Biochemist: The surface our antibody Fv covers is a mostly helical, glutamate-rich face of a COX assembly mitochondrial protein from Zingiberales.

The target reads: MGIEEGGGGASVAIPSGCGSLHRALLECHRRAGDPRQRSVLCRHLNRSLAECVVAECCPEESEAVRSLCSSAGTALKRSQCQRAQLALSVCLSSHQLPDS

The starting Fv reads: VH: EVQLQQSGPELVQPGASVKISCKTSGYSISRLSFHWVKQSHGKSLEWIGGIFPQVGATSYKQSFKDKATLTVDKSSSTAYMELNSLTSEDSAVYYCATRRHGYWGQGTLVTVSA VL: DILLTQSPAILSVSPGERVSFSCRASQSVYYRLHWFQQRINGSPRLLIEYVSSLASGIPSRFSGSGSGTDFTLTINSVESEDIADYYCQQSQEYPPTFGSGTKLEIK

In silico complex, binder last:
């Protein structure tokens, strides 16, 4: 179940902006024949949903990472990417959803 | 609600520079990324670059790297874009927009006349 | 850069008709595909983000669908206020890019 929380096992509120991905993942799980097939066949959808939830919880930090980490660059650009990744990590920690 | 108010239209000569302002209200500028977009003559929209105050960094589309300079003044809650060495190809409407382009300024018409 | 191709360039319909706008990406943008409306003399306005999530204040007659490379914006019953240009935008890779647009006209 732990889509974004790394298998914490808690229910995760899916932001409204990620609803279509969530429904697609649920349909993929329903169609997959067993748990092993689910983990392989639905991996892309699970990753896409996780990325969507991150973008909705920490939109400014997520966009900064996508913009600043998208290309090879100077030492400065790599440093800016690292700072953006740290900022995202901090934001995710402070916005972790509680168990429900 | 975030509101973005841009500076008024500019009529300038080739070779000049222009600095467009985008004043924000309703949200802290230090937490917003600001993006600038060009629209030429009823054509599609083209992303110029973005500024990320939380990280202290800017990112530009390669074709605009030597054309545009993005800054933010936190004390006045204003984002700026400076365009240098203007040519007729720079005549366009320029928009500022917030993260994910959910909020847009009214646009600033820049006309470069020969 | 990811190219977004919108078709057709112009849609001409009667009030009350259902219309669909097509957007195709040169490579997968997964679900990072968004739609904007621009009325004459207006700024772009976000209609839909992440393929299908309606932005705040957008009427329910608008809807979006698709994934990967093929996306559709639909207006169930066109109203006269919907006369505008419509653009898709991808945010999967930087630089974000916009489609060439589809102009909606009312007969």
């Amino acid at each position: 179940m732990g889509i974004e929380e790394g298998g914490g096992g808690a229910s995760v509120a899916i932001p409204s902006g990620c609803g279509s991905l969530h429904r697609a993942l649920l349909e993929c799980h329903r169609r997959a024949g067993d748990p092993r097939q689910r983990s392989v066949l639905c991996r892309h959808l699970n990753r896409s949903l996780a990325e969507c939830v991150v973008a909705e919880c920490c939109p400014e930090e997520s966009e900064a990472v996508r913009s600043l980490c998208s290309s090879a660059g100077t030492a400065l650009k790599r440093s800016q990417c690292q700072r953006a990744q740290l900022a995202l990590s901090v934001c995710l920690s402070s916005h972790q959803l509680p168990d429900s | 609600e975030v509101q973005l108010q841009q500076s008024g239209p500019e009529l300038v000569q080739p070779g000049a520079s222009v600095k467009i302002s985008c004043k924000t209200s309703g949200y802290s500028i230090s937490r917003l990324s600001f993006h600038w977009v060009k629209q030429s003559h009823g054509k599609s929209l083209e992303w110029i670059g973005g500024i990320f105050p939380q990280v202290g960094a800017t990112s530009y589309k390669q074709s605009f790297k030597d054309k545009a300079t993005l800054t933010v003044d936190k004390s006045s809650s204003t984002a700026y874009m400076e365009l240098n060495s203007l040519t007729s190809e720079d005549s366009a409407v320029y928009y500022c927009a917030t993260r994910r382009h959910g909020y847009w300024g009214q646009g600033t018409l820049v006309t470069v006349s020969a | 850069d990811i190219l977004l191709t919108q078709s057709p360039a112009i849609l001409s319909v009667s009030p009350g008709e259902r219309v669909s706008f097509s957007c195709r990406a040169s490579q997968s943008v997964y679900y990072r595909l968004h739609w904007f409306q621009q009325r004459i003399n207006g700024s772009p306005r976000l209609l839909i983000e992440y393929v299908s999530s309606l932005a705040s204040g957008i009427p329910s007659r608008f809807s979006g669908s698709g994934s990967g490379t093929d996306f559709t914006l639909t207006i169930n019953s066109v109203e006269s206020e919907d006369i505008a240009d419509y653009y898709c935008q991808q945010s999967q890779e930087y630089p974000p890019t916009f489609g060439s647009g589809t102009k909606l006209e009312i007969k």

Structural biologist: All structures and outcomes here are predictions, with no measured affinity behind them. Numbering is sequential along each chain; binder residues carry VH or VL, and the rest are the target's. Initially, VH covers Glu60, Ala64, Ser67 and Arg83, while VL meets Leu21, Glu63 and Arg66. Each round builds on the incumbent, the best design so far.

Biochemist: Are VH Phe52Leu and VL Tyr31Gly worth making?

Structural biologist: Probably not; predicted binding falls sharply. The VH ring lay against Ala64 and Ser67, the VL ring against Leu21. Shrinking both may remove needed packing, but the variant has no reliable pose to inspect.

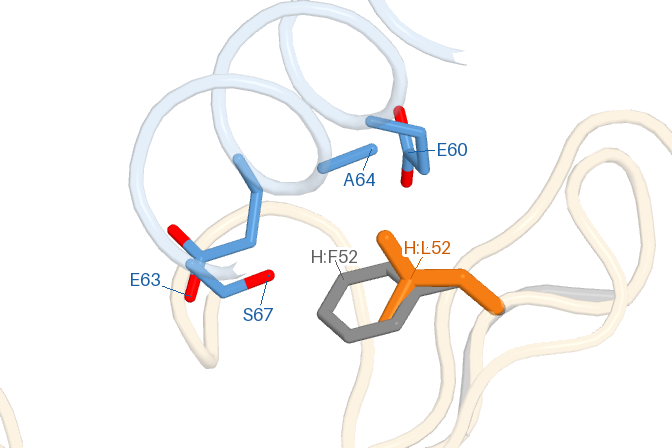
VH Phe52Leu near Glu63, Ala64 and Ser67, with the old side chain gray, the new orange and target residues blue. Here and below, any dashes link polar atoms that lie close in one sampled model; only those that persist from model to model count as bonds in the text.

Biochemist: Which way would VL Arg32Glu move binding?

Structural biologist: Neither way, by prediction. The arginine paired with Glu63 but sat beside the like-charged Arg66. Glutamate pairs with Arg66 instead, and neighbouring hydrogen bonds rearrange, apparently an even trade. The incumbent stays.

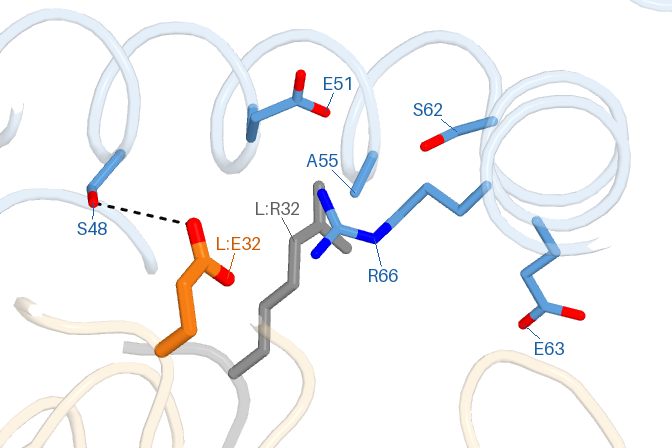
VL Arg32Glu near Glu51, Glu63 and Arg66.

Biochemist: Do VH Arg31Lys, Ser59Gly and Arg100Phe strengthen the hold?

Structural biologist: No, modelled binding weakens. Glycine cannot keep the serine's hydrogen bond to Ser67, and phenylalanine removes a positive charge near an acidic surface. With no dependable pose, those remain possible causes only.

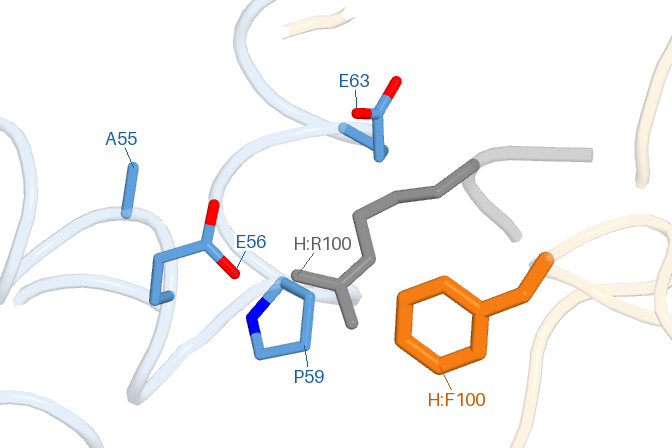
VH Arg100Phe near Glu56, Pro59 and Glu63.

Biochemist: Does binding drop with VH Phe52Met plus VL Tyr31Met and Ser52His?

Structural biologist: Yes, it is predicted to drop. Flexible methionines replace the flat rings on Ala64 and Leu21, perhaps fitting less well, while VL Ser52 had no stable contact to lose. The new pose is too uncertain to say more.

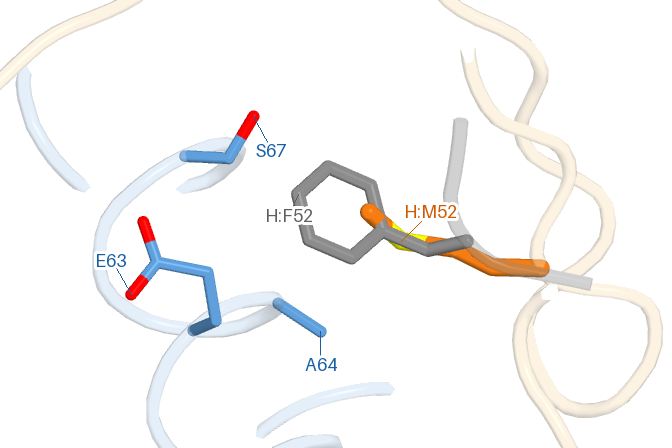
VH Phe52Met near Glu63, Ala64 and Ser67.

Biochemist: Do VL Tyr50Lys and Gln92Asp do anything?

Structural biologist: Yes, they strengthen predicted binding, and this becomes the incumbent. In CDR-L2, the tyrosine only grazed Ala55 and Glu56; lysine lies against Cys52 and forms a salt bridge with Glu56. In CDR-L3, aspartate keeps the backbone hydrogen bond to Arg66 and turns a side-chain hydrogen bond into a salt bridge. Matching both charges plausibly outweighs VL Arg32 losing its bridge to Glu63.

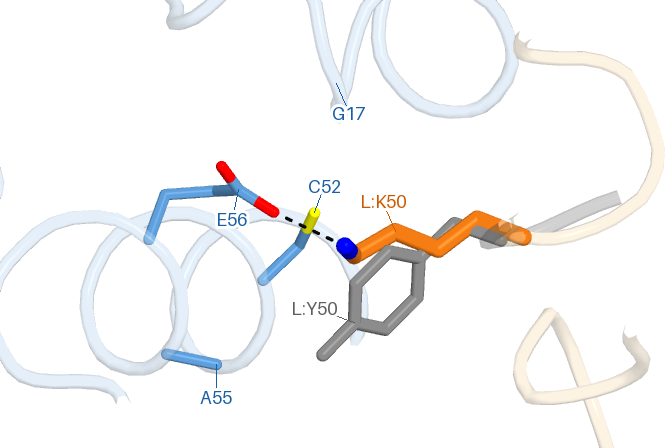
VL Tyr50Lys near Cys52, Ala55 and Glu56.

Biochemist: Would VH Thr58Ala disrupt binding?

Structural biologist: No, it looks undisturbed in the prediction. Either side chain hardly reaches Leu68 and Gln80, so little seems at stake. The threonine stays.

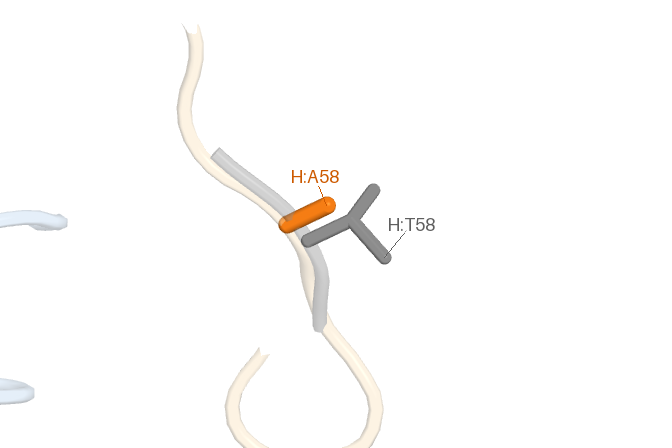
VH Thr58Ala, with no target residue near enough to draw.

Biochemist: Is it worth trying VH Gly56Arg and Ser59Tyr with VL Lys50Asn?

Structural biologist: Probably not; a large loss is predicted, with no trustworthy pose. Asparagine cannot form the Glu56 salt bridge, arginine brings positive charge near Arg83, and tyrosine may crowd Ser67. Any could contribute.

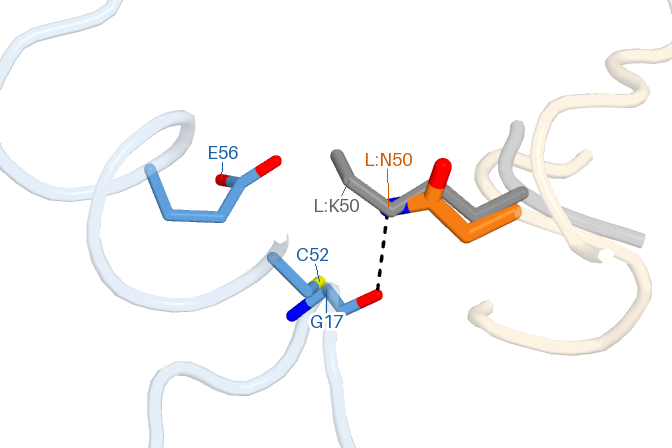
VL Lys50Asn near Gly17, Cys52 and Glu56.

Biochemist: Where do VH Leu32Ile and Arg100Lys with VL Tyr31Phe move binding?

Structural biologist: Upward in the model, so all three carry forward. The isoleucine, like the leucine, just brushes Glu60. In CDR-H3, the lysine trades arginine's Glu63 salt bridge for a backbone hydrogen bond with Glu60. Phenylalanine gives up a hydrogen bond to the Cys52 backbone but still covers Leu21 and Cys52, now reaching Glu51 and Ala55. That largely nonpolar patch may suit a plain ring, though the credit cannot be divided.

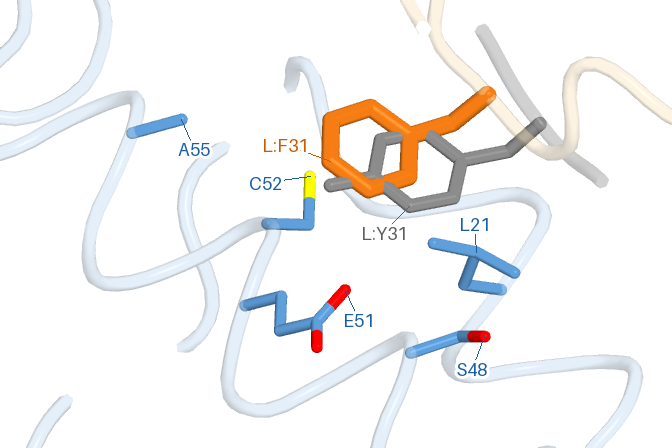
VL Tyr31Phe near Leu21, Glu51, Cys52 and Ala55.

Biochemist: Do VH Ser33Tyr and Phe52Tyr with VL Lys50Tyr tighten the grip?

Structural biologist: No, predicted binding gets weaker. VH Tyr33 spreads over Glu63, Ala64 and Ser67 but lacks the serine's side-chain bond to Glu60. VH Tyr52 retains only Ala64, and hydrogen bonds from VH Gln54 to Glu61 and VH Ser59 to Ser67 disappear. VL Tyr50 rests on Ala55, abandoning the Glu56 bridge. Added bulk seems a poor exchange for these polar contacts.

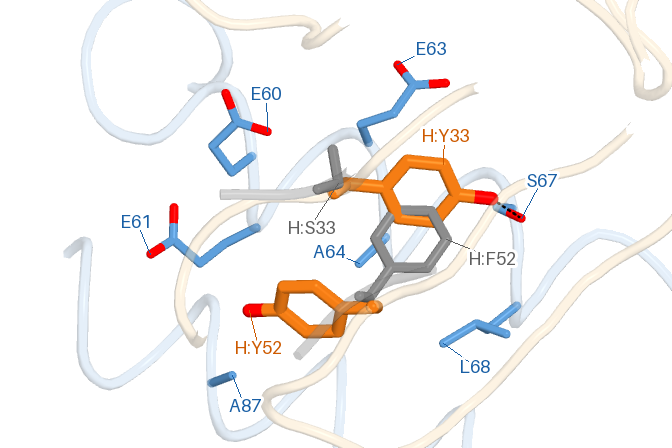
VH Phe52Tyr and Ser33Tyr near Glu60, Glu63, Ala64 and Ser67.

Biochemist: Does binding drop with VL Tyr30Asp?

Structural biologist: No, it is predicted to climb, giving a new incumbent. This CDR-L1 tyrosine only skimmed Ser48. Aspartate hydrogen-bonds to it, and VL Phe31 now packs there too. That closer fit apparently outweighs having an acid near Glu51.

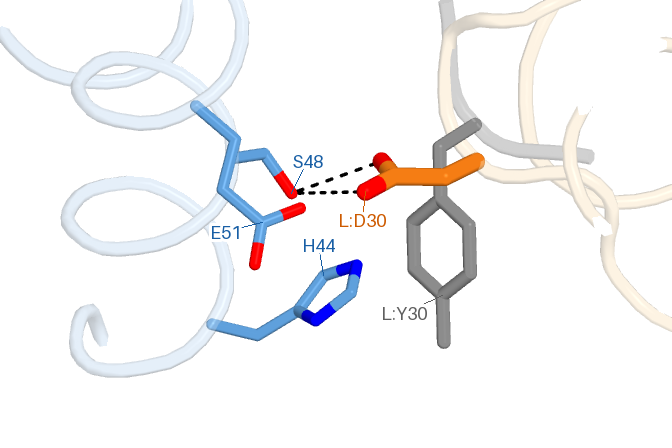
VL Tyr30Asp near His44, Ser48 and Glu51.

Biochemist: Does VH Phe52Tyr alone do anything?

Structural biologist: Not really; it is computed to be neutral and is not kept. The ring still covers Ala64 and Ser67, gaining a hydrogen bond to Ser67 while losing contact with Glu63. The earlier loss involving this substitution therefore probably depended on its companions.

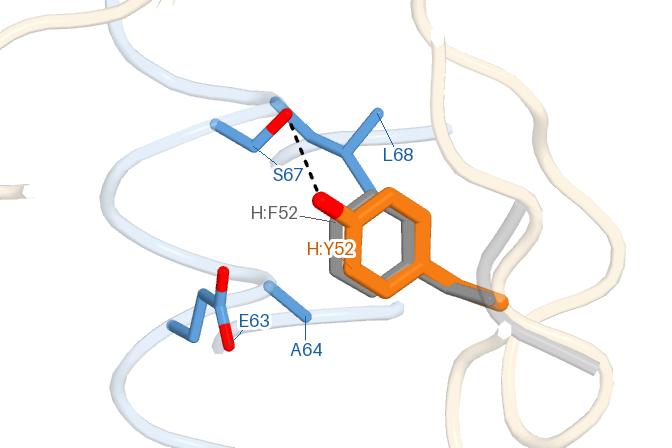
VH Phe52Tyr near Glu63, Ala64 and Ser67.

Biochemist: Would VH Ser33Tyr, Ser59Ala and Arg99Gln disrupt binding?

Structural biologist: Yes, severely, in the prediction. The tyrosine again sacrifices a bond to Glu60 and takes up Glu63 and Ser67, which VH Phe52 stops touching. Alanine cannot hydrogen-bond to Ser67, glutamine loses the arginine's Glu63 salt bridge, and VH Gln54 again loses its bond to Glu61.

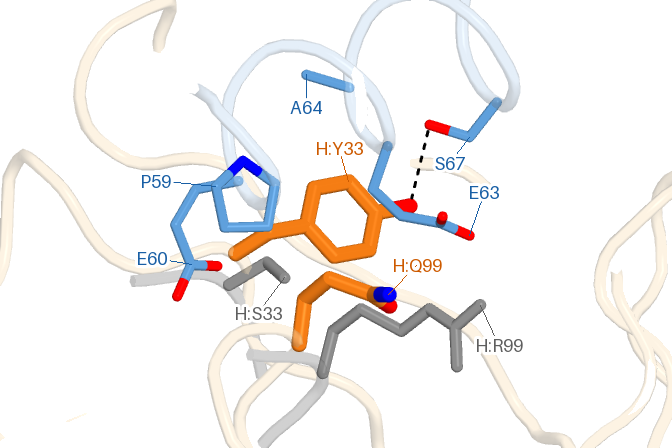
VH Ser33Tyr and Arg99Gln near Pro59, Glu60, Glu63 and Ser67.

Biochemist: Are VL Lys50Arg and Ser91Glu worthwhile?

Structural biologist: Probably not; predicted binding falls steeply. Arginine keeps the Glu56 bridge but loses lysine's packing on Cys52 and Ala55. Glutamate replaces a serine that scarcely met the target and puts negative charge beside Glu63, from which VL Tyr94 loses its packing. Repulsion and poorer fit could both matter.

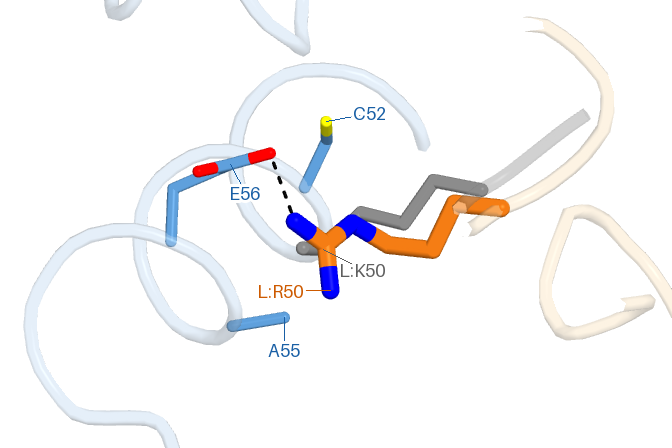
VL Lys50Arg near Cys52, Ala55 and Glu56.

Biochemist: Which way does VH Arg99Gln move binding by itself?

Structural biologist: Predicted binding stays put, as does the incumbent. The Glu63 salt bridge goes, and glutamine only brushes Glu60. The contacts do not explain this tolerance, but it suggests that the large loss alongside VH Ser33Tyr and Ser59Ala involved one or both of them.

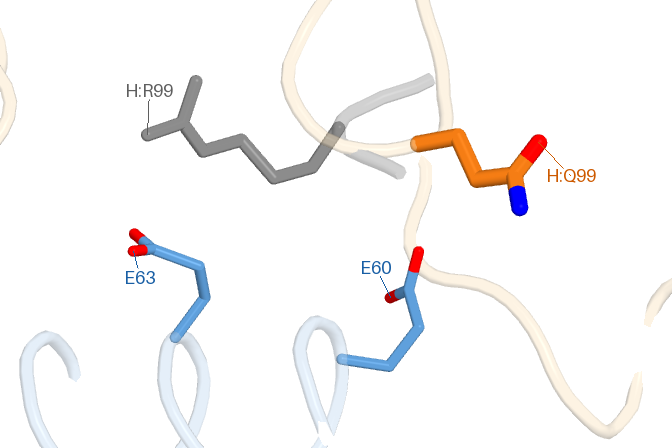
VH Arg99Gln near Glu60 and Glu63.

Biochemist: Do VH Phe52Tyr and Thr58Ala together strengthen the hold?

Structural biologist: No, modelled binding stays roughly level, so neither is kept. Tyrosine trades Glu63 for Leu68 and a hydrogen bond to Ser67, while alanine remains peripheral. This matches how each fares alone.

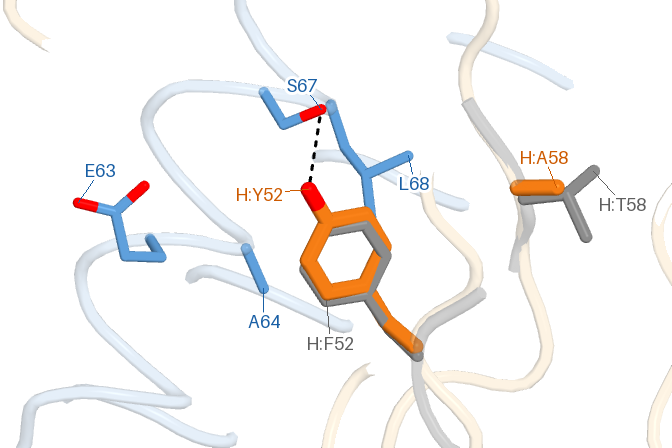
VH Phe52Tyr and Thr58Ala near Ala64, Ser67 and Leu68.

Biochemist: Does binding drop with VL Asp30Glu and Phe31Met?

Structural biologist: Yes, a large drop is predicted. The longer acid loses the Ser48 hydrogen bond yet stays near Glu51. Methionine finds no lasting contact where the ring covered Leu21, Ser48, Glu51 and Cys52. Conservative as they look, the substitutions seem to loosen this end of CDR-L1.

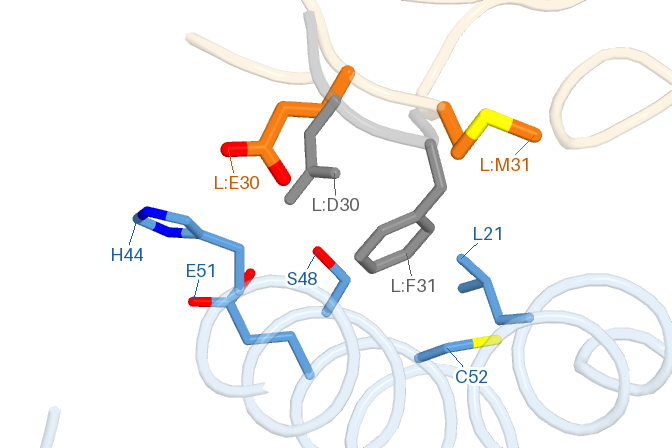
VL Phe31Met and Asp30Glu near Leu21, Ser48, Glu51 and Cys52.

Biochemist: Which design is best overall?

Structural biologist: The one carrying VH Leu32Ile and Arg100Lys with VL Tyr30Asp, Tyr31Phe, Tyr50Lys and Gln92Asp. It is predicted to bind far better than the start, with a confidently modelled interface.

It reads: VH: EVQLQQSGPELVQPGASVKISCKTSGYSISRISFHWVKQSHGKSLEWIGGIFPQVGATSYKQSFKDKATLTVDKSSSTAYMELNSLTSEDSAVYYCATRKHGYWGQGTLVTVSA VL: DILLTQSPAILSVSPGERVSFSCRASQSVDFRLHWFQQRINGSPRLLIEKVSSLASGIPSRFSGSGSGTDFTLTINSVESEDIADYYCQQSDEYPPTFGSGTKLEIK

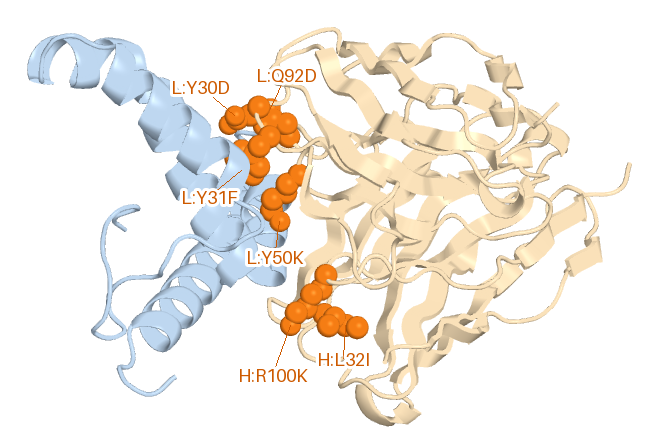
The final complex, target pale blue and binder pale orange, with side chains that differ from the start as orange spheres.

Biochemist: So what does this target want from a binder?

Structural biologist: The predictions favor matched charges: VL Lys50 against Glu56 and VL Asp92 against Arg66. They favor short hydrogen-bonding side chains, with VL Asp30 at Ser48, VH Ser33 at Glu60 and VH Ser59 at Ser67. They also favor aromatic rings, with VL Phe31 over Leu21 and Cys52, and phenylalanine or tyrosine at VH 52 over Ala64 and Ser67. VH Val55 on Arg83 and VL Tyr94 on Arg66 complete the footprint, though neither is varied. VH 58, VH 99 and VL 32 tolerate the substitutions tried.

The predictions disfavor replacing those rings with nonaromatic side chains, enlarging VH 33, giving up VH Ser59 or VL Lys50, lengthening the acid at VL 30, and placing an acid at VL 91 beside Glu63. All those warnings come from combined substitutions, so each individual cost is uncertain.